Student: The target is small ribosomal subunit protein uS8 from the Parcubacteria group: MTDPIADMLTRIKNAYAVKKETVSVPYSKFKYALAQVLGKEGFVMEVERKGRGVKRTIAIKLNYVEGEPAVTNFKRISKPGQRTYSGYSEISKHRRGRGMAILSTPQGLLTDKEARKNKIGGEILCEIW

The starting antibody Fv, numbered sequentially along each chain, is: VH: QVQLTESGPGLVAPSQSLSITCTVSGFSVALYWVHWVRQPPGKGLEWLVVITMIDNSYYNSALKSRLSISKDNSKSQVFLKMNSLQTDDTAMYYCARLSHDSYWGQGTTLTVSS VL: DIELTQSPATLSVTPGDSVSLSCRASQSVLDQLHWYQQKSHESPRLLIKYADELMSGIPSRFSGSGSGTDFTLSINSVETEDFGMYFCQQHNGPIVTFGGGTKLEIK

The predicted pose of the binder on its target:
């Protein structure tokens, strides 16, 4: 698995496309934190850790608003070996005012709004709309 | 209580490699950037390298060819490696979390001497 | 990498004096300039973030100003515990730079 973030986002997107109620992904602290941000922002409903040890998973309940997926698409941005650092004042230029970005920052995993508020730049991990 | 603790070899001969470990508690290395900074005796601070959440690394350009950084999220550890040590690499080596709230380890001394 | 030049290299003062320490960047770092204090045998301590935001627990006699390339740390009425080294740090990007330091010492 070369890009576990892209794998998680793709599993969520595919699950929405077939109108599943839930999707499961292998656990990591990073994936769990990312899923929690998606839940806090309403792109998914519930995020739970399931199981123990190396077989631990994240169960993600999808969010449908009036029968439609809460997520139209994800765009994977910064990857291992492809550094896309953005200063806090320039984050919104990448997505032209639509949706939300999630960043890897020295302060932790932040949304574009949080990064701007805290005056901190980072690596843009993905965009969601 | 955020804590960072460095451990290293103390004394190393010239031309050898440095390997030092930063062990952290109070936060996850999977969710924060961790930096290495050194300070030669009686001199200023020199930033070396950072590792990001997604294992990208950014380096002091003057030292990039000799440095590498890695981490083990399950052990809460960050590793610094520096090759081709010379006497002017003698310094206190710190690991740190540098952002709004700056957290530093106590440092570990490296002496490079015959 | 962005160079930070601190001046003076040494300030010798009597307790009660007010001082200003300078940090100049080789290119704009916006407000991404931070100040540290380091006493003998201790790790650096963050005093001021983002040029002028005083950290919790730092005495109000410390203040910072500036933006872009020119920054100043001011200490109003130096106390004996203030003697030590002061470093500026820029973090405008993923690569960090420190200044060479200013030593504040008793006259």
């Amino acid at each position: 698995m070369t890009d576990p973030i892209a794998d998680m986002l793709t599993r969520i997107k595919n699950a929405y496309a077939v109108k599943k109620e839930t999707v499961s992904v292998p656990y990591s602290k990073f994936k769990y934190a990312l899923a929690q941000v998606l839940g806090k922002e309403g792109f998914v409903m519930e995020v739970e850790r399931k199981g123990r040890g190396v077989k631990r998973t994240i169960a993600i309940k999808l969010n449908y608003v009036e029968g439609e997926p809460a997520v139209t698409n994800f765009k994977r941005i910064s990857k291992p070996g492809q550094r896309t650092y953005s200063g806090y004042s320039e984050i919104s230029k990448h997505r032209r005012g639509r949706g939300m970005a999630i960043l890897s920052t020295p302060q932790g995993l932040l949304t574009d709004k949080e990064a701007r508020k805290n005056k901190i730049g980072g690596e843009i991990l993905c965009e969601i709309w | 209580q955020v804590q960072l603790t460095e451990s290293g070899p103390g004394l190393v001969a010239p031309s050898q490699s440095l390997s030092i470990t930063c062990t952290v508690s109070g936060f996850s290395v999977a969710l924060y950037w961790v930096h290495w900074v050194r300070q030669p005796p009686g001199k200023g601070l020199e930033w070396l390298v950072v590792i990001t959440m997604i294992d990208n690394s950014y380096y002091n350009s003057a030292l990039k060819s000799r440095l590498s950084i890695s981490k083990d999220n399950s052990k809460s550890q960050v590793f610094l490696k520096m090759n081709s040590l010379q006497t002017d690499d003698t310094a206190m080596y710190y690991c740190a979390r540098l952002s709004h709230d700056s957290y530093w380890g106590q440092g570990t001394t490296l002496t490079v001497s015959s | 990498d962005i160079e930070l030049t601190q001046s003076p290299a040494t300030l010798s003062v009597t307790p009660g004096d007010s001082v200003s320490l300078s940090c100049r960047a080789s290119q704009s770092v916006l407000d991404q300039l931070h100040w540290y204090q380091q006493k003998s045998h201790e790790s650096p301590r963050l005093l001021i973030k983002y040029a002028d935001e005083l950290m919790s627990g730092i005495p109000s006699r410390f203040s910072g100003s500036g933006s872009g390339t020119d920054f100043t740390l001011s200490i109003n009425s130096v106390e004996t515990e203030d003697f030590g080294m002061y470093f500026c740090q820029q973090h405008n990007g993923p690569i960090v730079t420190f200044g060479g330091g200013t030593k504040l010492e008793i006259k």

How does it sit?

Tutor: Heavy-chain W33 lies against target Y85 and S104 through P106, while heavy-chain CDR-H2 meets target F30 and E123. The light chain reaches target Y85, Y88 and K119. All structures and binding changes here are computed, not measured.

Student: Heavy-chain W33 also touches target E123 and hydrogen-bonds to S104 and the T105 backbone. Which way does W33S push binding?

Tutor: Sharply downward, by prediction. The variant has no reliable pose, probably because serine cannot fill the space of the broad indole ring.

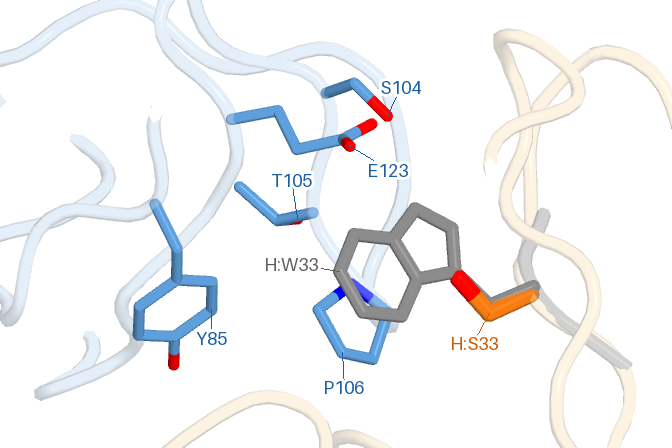
Heavy-chain W33S overlaid on the earlier pose by target Y85, S104, T105, P106 and E123, with the old side chain gray, the new orange and target residues blue. In every panel, a dashed line is a polar contact in that particular model; the discussion ignores those that don't recur across predictions.

Student: Light-chain L30, in CDR-L1, has no consistent target contact. Does L30E damage the interface?

Tutor: No, predicted binding benefits, so it enters the working design. The glutamate only grazes target Y88 and S89, and heavy-chain H100 loses its hydrogen bond to the target N118 backbone. These contacts don't explain the gain.

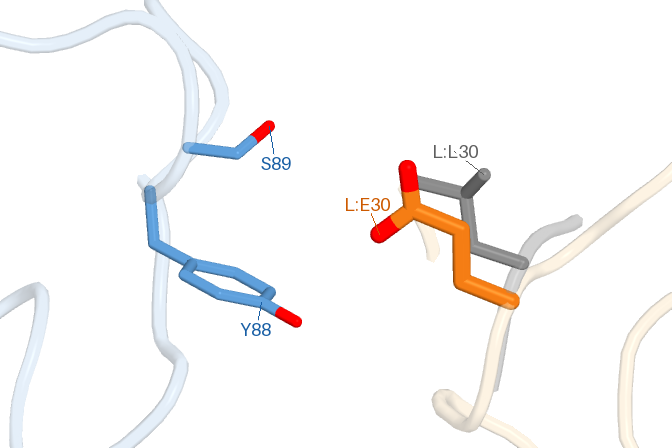
Light-chain L30E beside target Y88 and S89.

Student: Heavy-chain S57 bonds through its backbone to target R83, light-chain Y50 bonds to the target N118 backbone, and light-chain G93 brushes target Y85. Do S57L, Y50R and G93L together favour binding?

Tutor: They favour it in the model, and all are carried forward. Those contacts persist, R50 lies against target K119, and heavy-chain H100 regains its N118 bond. No single mutation can be credited.

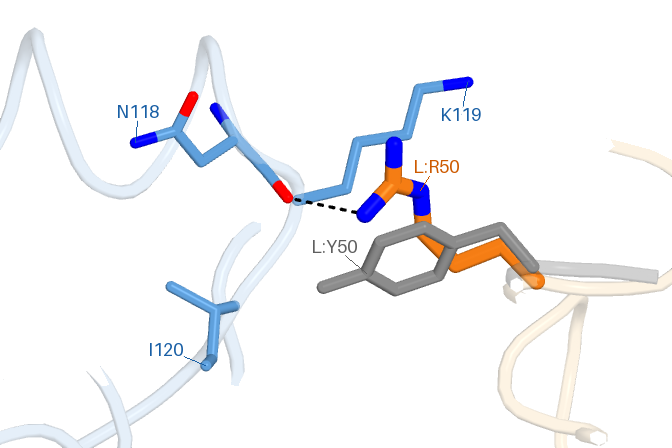
Light-chain Y50R near target N118, K119 and I120.

Student: Light-chain L93, in CDR-L3, just skims target Y85. Is L93N a help or a hindrance?

Tutor: Neither, really, as predicted, so leucine stays. Asparagine skims Y85 too, suggesting that polarity matters little at so slight a contact.

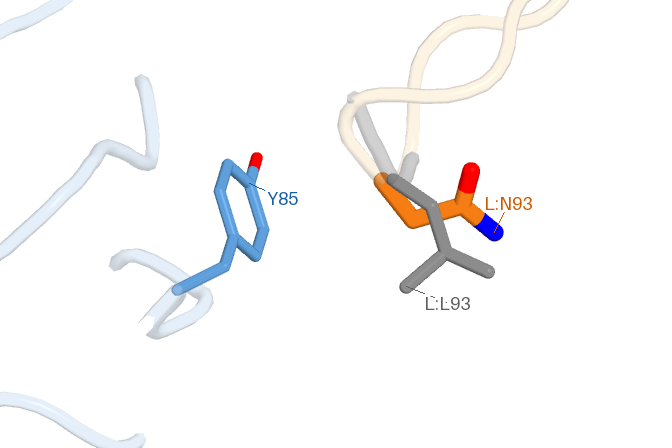
Light-chain L93N beside target Y85.

Student: Next door, light-chain P94 rests on target Y85. Would P94S be an upgrade?

Tutor: No, a large predicted downgrade. Serine still meets Y85, but heavy-chain W33 loses its bond to the target T105 backbone. Proline's rigid ring may brace this shared part of the interface.

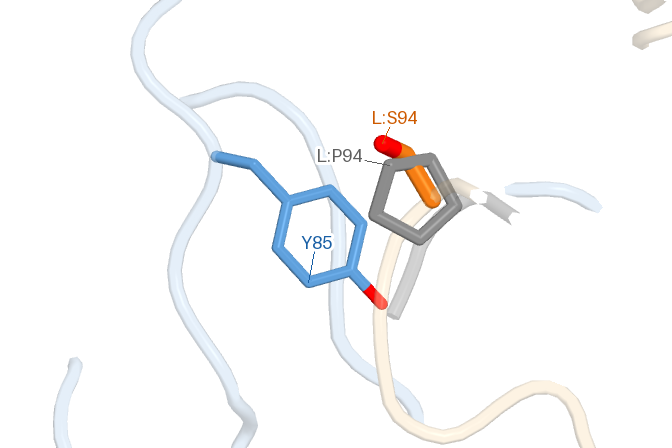
Light-chain P94S against target Y85.

Student: Heavy-chain S99, in CDR-H3, touches target P106. Keep S99L, or cut it?

Tutor: Cut; modelled binding worsens. Leucine reaches target I120 as well, but heavy-chain H100 loses its N118 bond and light-chain H91 leaves target P106. The added bulk probably displaces its neighbours.

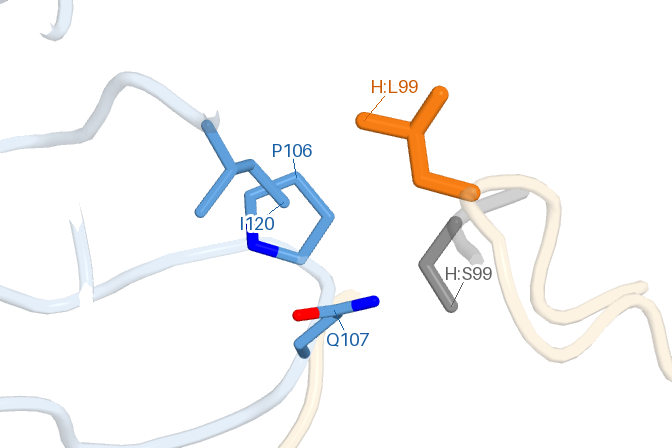
Heavy-chain S99L among target P106, Q107 and I120.

Student: Heavy-chain I54 nestles among target F30, S78, K79, E123 and L125. Where does I54E send binding?

Tutor: Downward, in the prediction. Glutamate forms salt bridges with target R76 and R83, but sits near the like charges of target D3 and E123, and heavy-chain T52 loses hold of E123. Repulsion and lost hydrophobic packing seem to outweigh the new pairs.

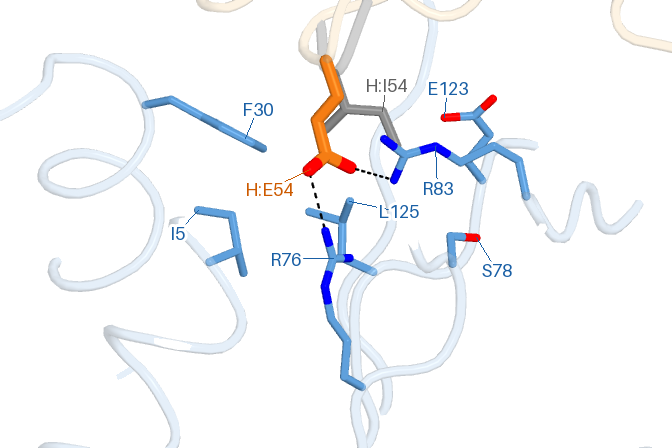
Heavy-chain I54E among target I5, F30, R76, S78, R83, E123 and L125.

Student: Light-chain R50, in CDR-L2, bonds to the target N118 backbone and lies along K119. Does R50L hurt?

Tutor: No, binding is expected to benefit, and leucine joins the working design. It gives up the hydrogen bond but stays against K119. Heavy-chain H100 gains a bond to the K119 backbone while leaving target Q107, and light-chain Q32 meets target Y88. Leucine plausibly suits lysine's hydrocarbon stem without placing another positive charge beside it.

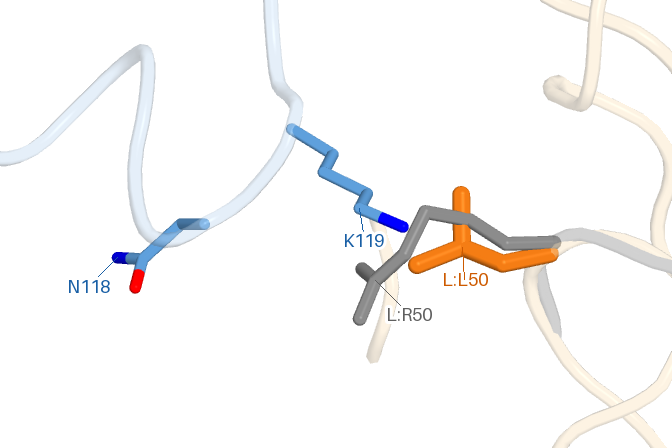
Light-chain R50L beside target N118 and K119.

Student: Heavy-chain I54 now contacts target F30, E123 and L125, while light-chain N92 and L93 graze target Y85. Is I54L with N92Y and L93N favourable or unfavourable?

Tutor: Computed binding is about level, so none is kept. L54 retains those contacts and adds target S104, while Y92 and N93 remain marginal. Light-chain D31 loses its salt bridge to target K119, so gains and losses may cancel.

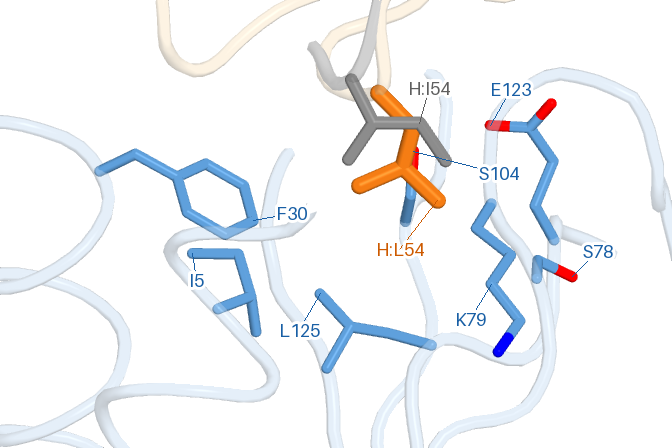
Heavy-chain I54L among target I5, F30, S78, K79, S104, E123 and L125.

Student: Back to heavy-chain S99, against target P106. What is your verdict on S99R?

Tutor: A major hindrance to predicted binding. Like leucine, arginine touches P106 and I120. Both results suggest limited room, and a positive charge may suit these nonpolar neighbours especially poorly.

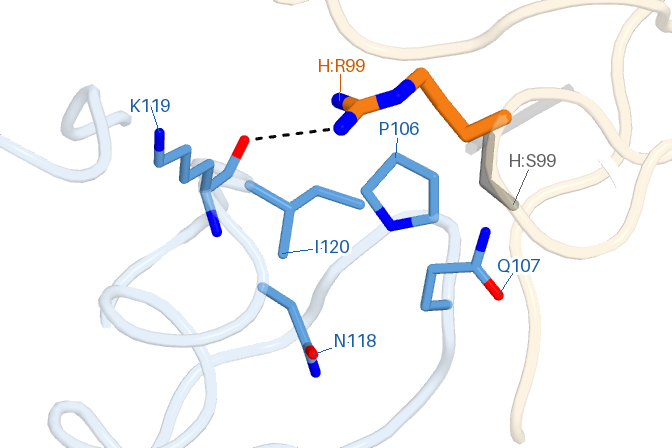
Heavy-chain S99R near target P106, Q107, N118, K119 and I120.

Student: Heavy-chain T52 touches target E123 and hydrogen-bonds to it. Suppose someone swapped in T52R: an upgrade?

Tutor: No, a steep downgrade in the model, with no dependable pose. Arginine could in principle pair with glutamate, but it is probably too long for a spot where threonine already reaches.

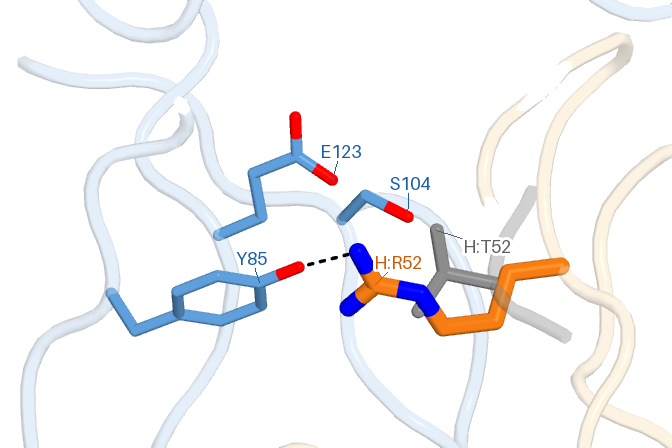
Heavy-chain T52R near target Y85, S104 and E123.

Student: Heavy-chain T52 and N56 both bond to target E123, N56 also touches target R83, and light-chain L50 lies on target K119. Your call on T52N, N56Q and L50I together?

Tutor: Cut; predicted binding falls a long way. N52 and Q56 still bond to E123, and I50 still meets K119. However, packing around E123 is lost, including that of heavy-chain W33 and I54, as is the light-chain D31 salt bridge. Hydrogen bonds without a snug fit seem insufficient, though the blame can't be divided.

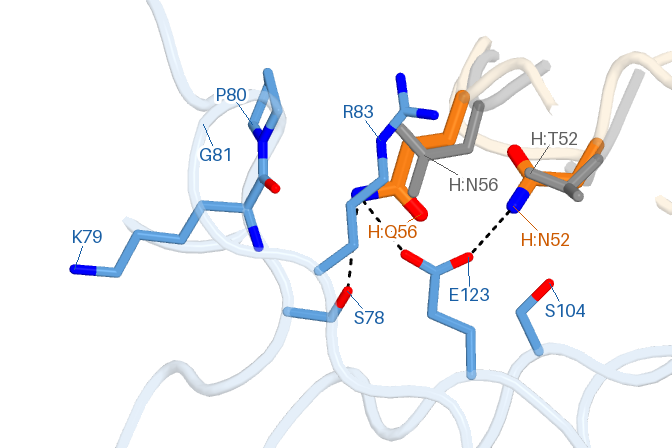
Heavy-chain T52N and N56Q near target S78, K79, P80, G81, R83, S104 and E123.

Student: Heavy-chain A30 brushes target K29 and F30. Heavy-chain Y58 touches target R83 and bonds to E123. Light-chain D31 bonds to target Y88 and pairs with K119. Which way do A30F, Y58H and D31E move binding?

Tutor: Downward, as modelled. The new phenylalanine meets K29, H58 bonds to target Y85 instead of E123, and E31 keeps Y88 but loses the salt bridge. Heavy-chain T52 also loses its E123 bond. The lost polar links may be responsible, but no mutation is isolated.

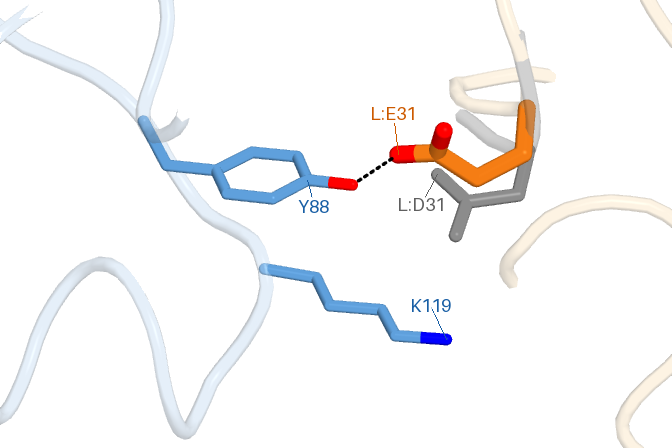
Light-chain D31E beside target Y88 and K119.

Student: On the heavy chain, S28 grazes target K29, I54 contacts target F30, E123 and L125, and Y58 meets target R83 and E123. Do S28R, I54L and Y58F damage the interface?

Tutor: Yes, predicted binding suffers. R28 finds no lasting partner, L54 lies on target I5 and F30, and F58 rests on target Y85. Phenylalanine lacks the hydroxyl that bonded to E123, and heavy-chain T52 again lets go. Both trials replacing Y58 hint that it supports this network, although each includes other mutations.

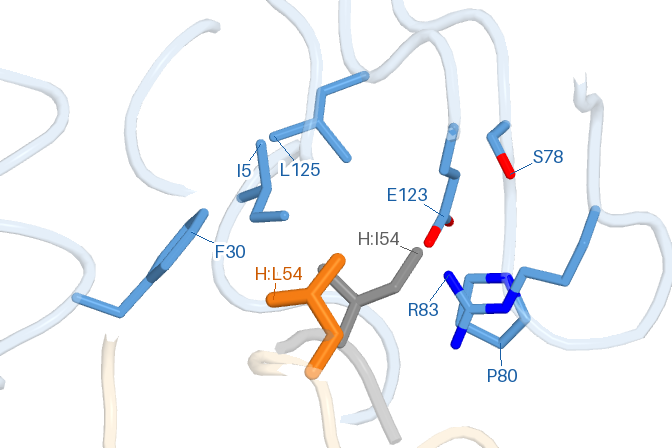
Heavy-chain I54L among target I5, F30, S78, P80, R83, E123 and L125.

Student: With heavy-chain T52 bonded to target E123, does T52G favour or disfavour binding?

Tutor: It strongly disfavours it, by prediction. Glycine makes no stable contact, and heavy-chain W33 and I54 both lose touch with E123. Taken with the other replacements, this suggests that threonine supplies both the shape and the hydroxyl that fit here.

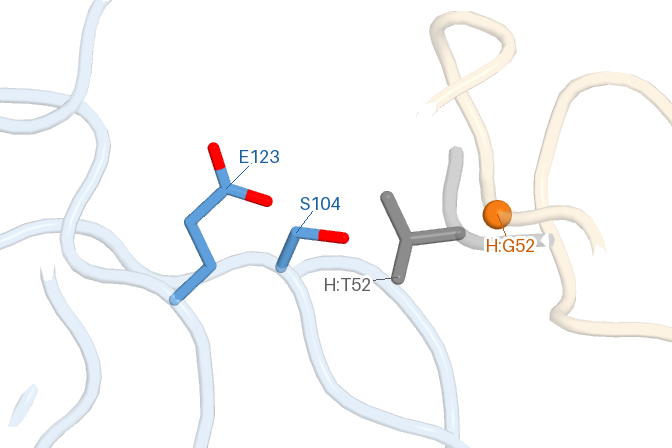
Heavy-chain T52G near target S104 and E123.

Student: Heavy-chain L57 has a backbone bond to target R83. Heavy-chain H100 bonds to the target N118 and K119 backbones and touches I120. Light-chain N92 skims target Y85. Are L57A, H100N and N92A a help or a hindrance?

Tutor: Neither; computed binding holds, and the working design stands. A57 keeps the backbone bond, and A92 still skims Y85. N100 keeps N118 and bonds to target Q107, perhaps making up for losing K119 and I120.

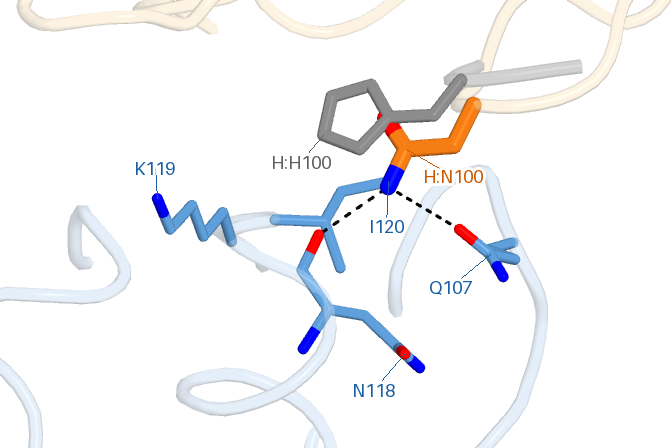
Heavy-chain H100N near target Q107, N118, K119 and I120.

Student: Which design is best overall?

Tutor: The one carrying heavy-chain S57L and light-chain L30E, Y50L and G93L. It has a confidently modelled interface and is predicted to bind far better than the start: VH: QVQLTESGPGLVAPSQSLSITCTVSGFSVALYWVHWVRQPPGKGLEWLVVITMIDNLYYNSALKSRLSISKDNSKSQVFLKMNSLQTDDTAMYYCARLSHDSYWGQGTTLTVSS VL: DIELTQSPATLSVTPGDSVSLSCRASQSVEDQLHWYQQKSHESPRLLIKLADELMSGIPSRFSGSGSGTDFTLSINSVETEDFGMYFCQQHNLPIVTFGGGTKLEIK

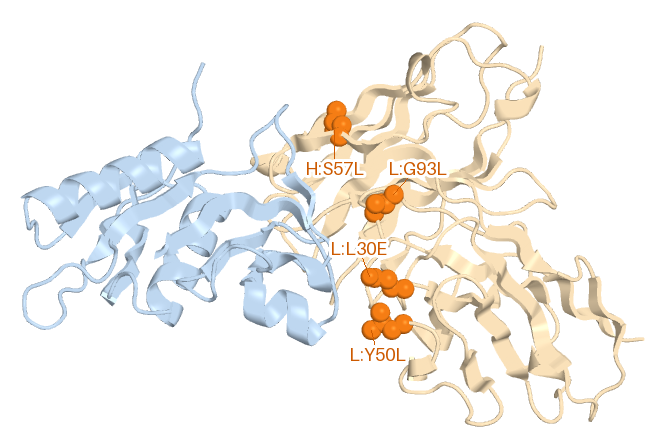
The final complex, with the target pale blue, the binder pale orange and side chains that differ from the start as orange spheres.

Student: So what does this target want from a binder?

Tutor: The predictions favour keeping the core: a broad aromatic at heavy-chain W33 over target Y85 and S104 through P106, with light-chain P94 beside Y85. Target E123 appears to want closely fitted hydrogen-bond donors, clearly heavy-chain T52 and probably N56 and Y58. The patch around target F30 suits hydrophobic side chains like heavy-chain M53 and I54.

Near target K119, the predictions favour leucine over arginine at light-chain 50, with light-chain D31 supplying an opposite charge and heavy-chain H100 bonding to the backbone. Glutamate is preferred to leucine at light-chain 30 for unclear reasons, while light-chain 92 and 93 seem tolerant.

On the heavy chain, they argue against shrinking W33, resizing T52, putting an acid at 54 or adding bulk at 99. Extra contacts tend not to pay when they unsettle the neighbouring ones.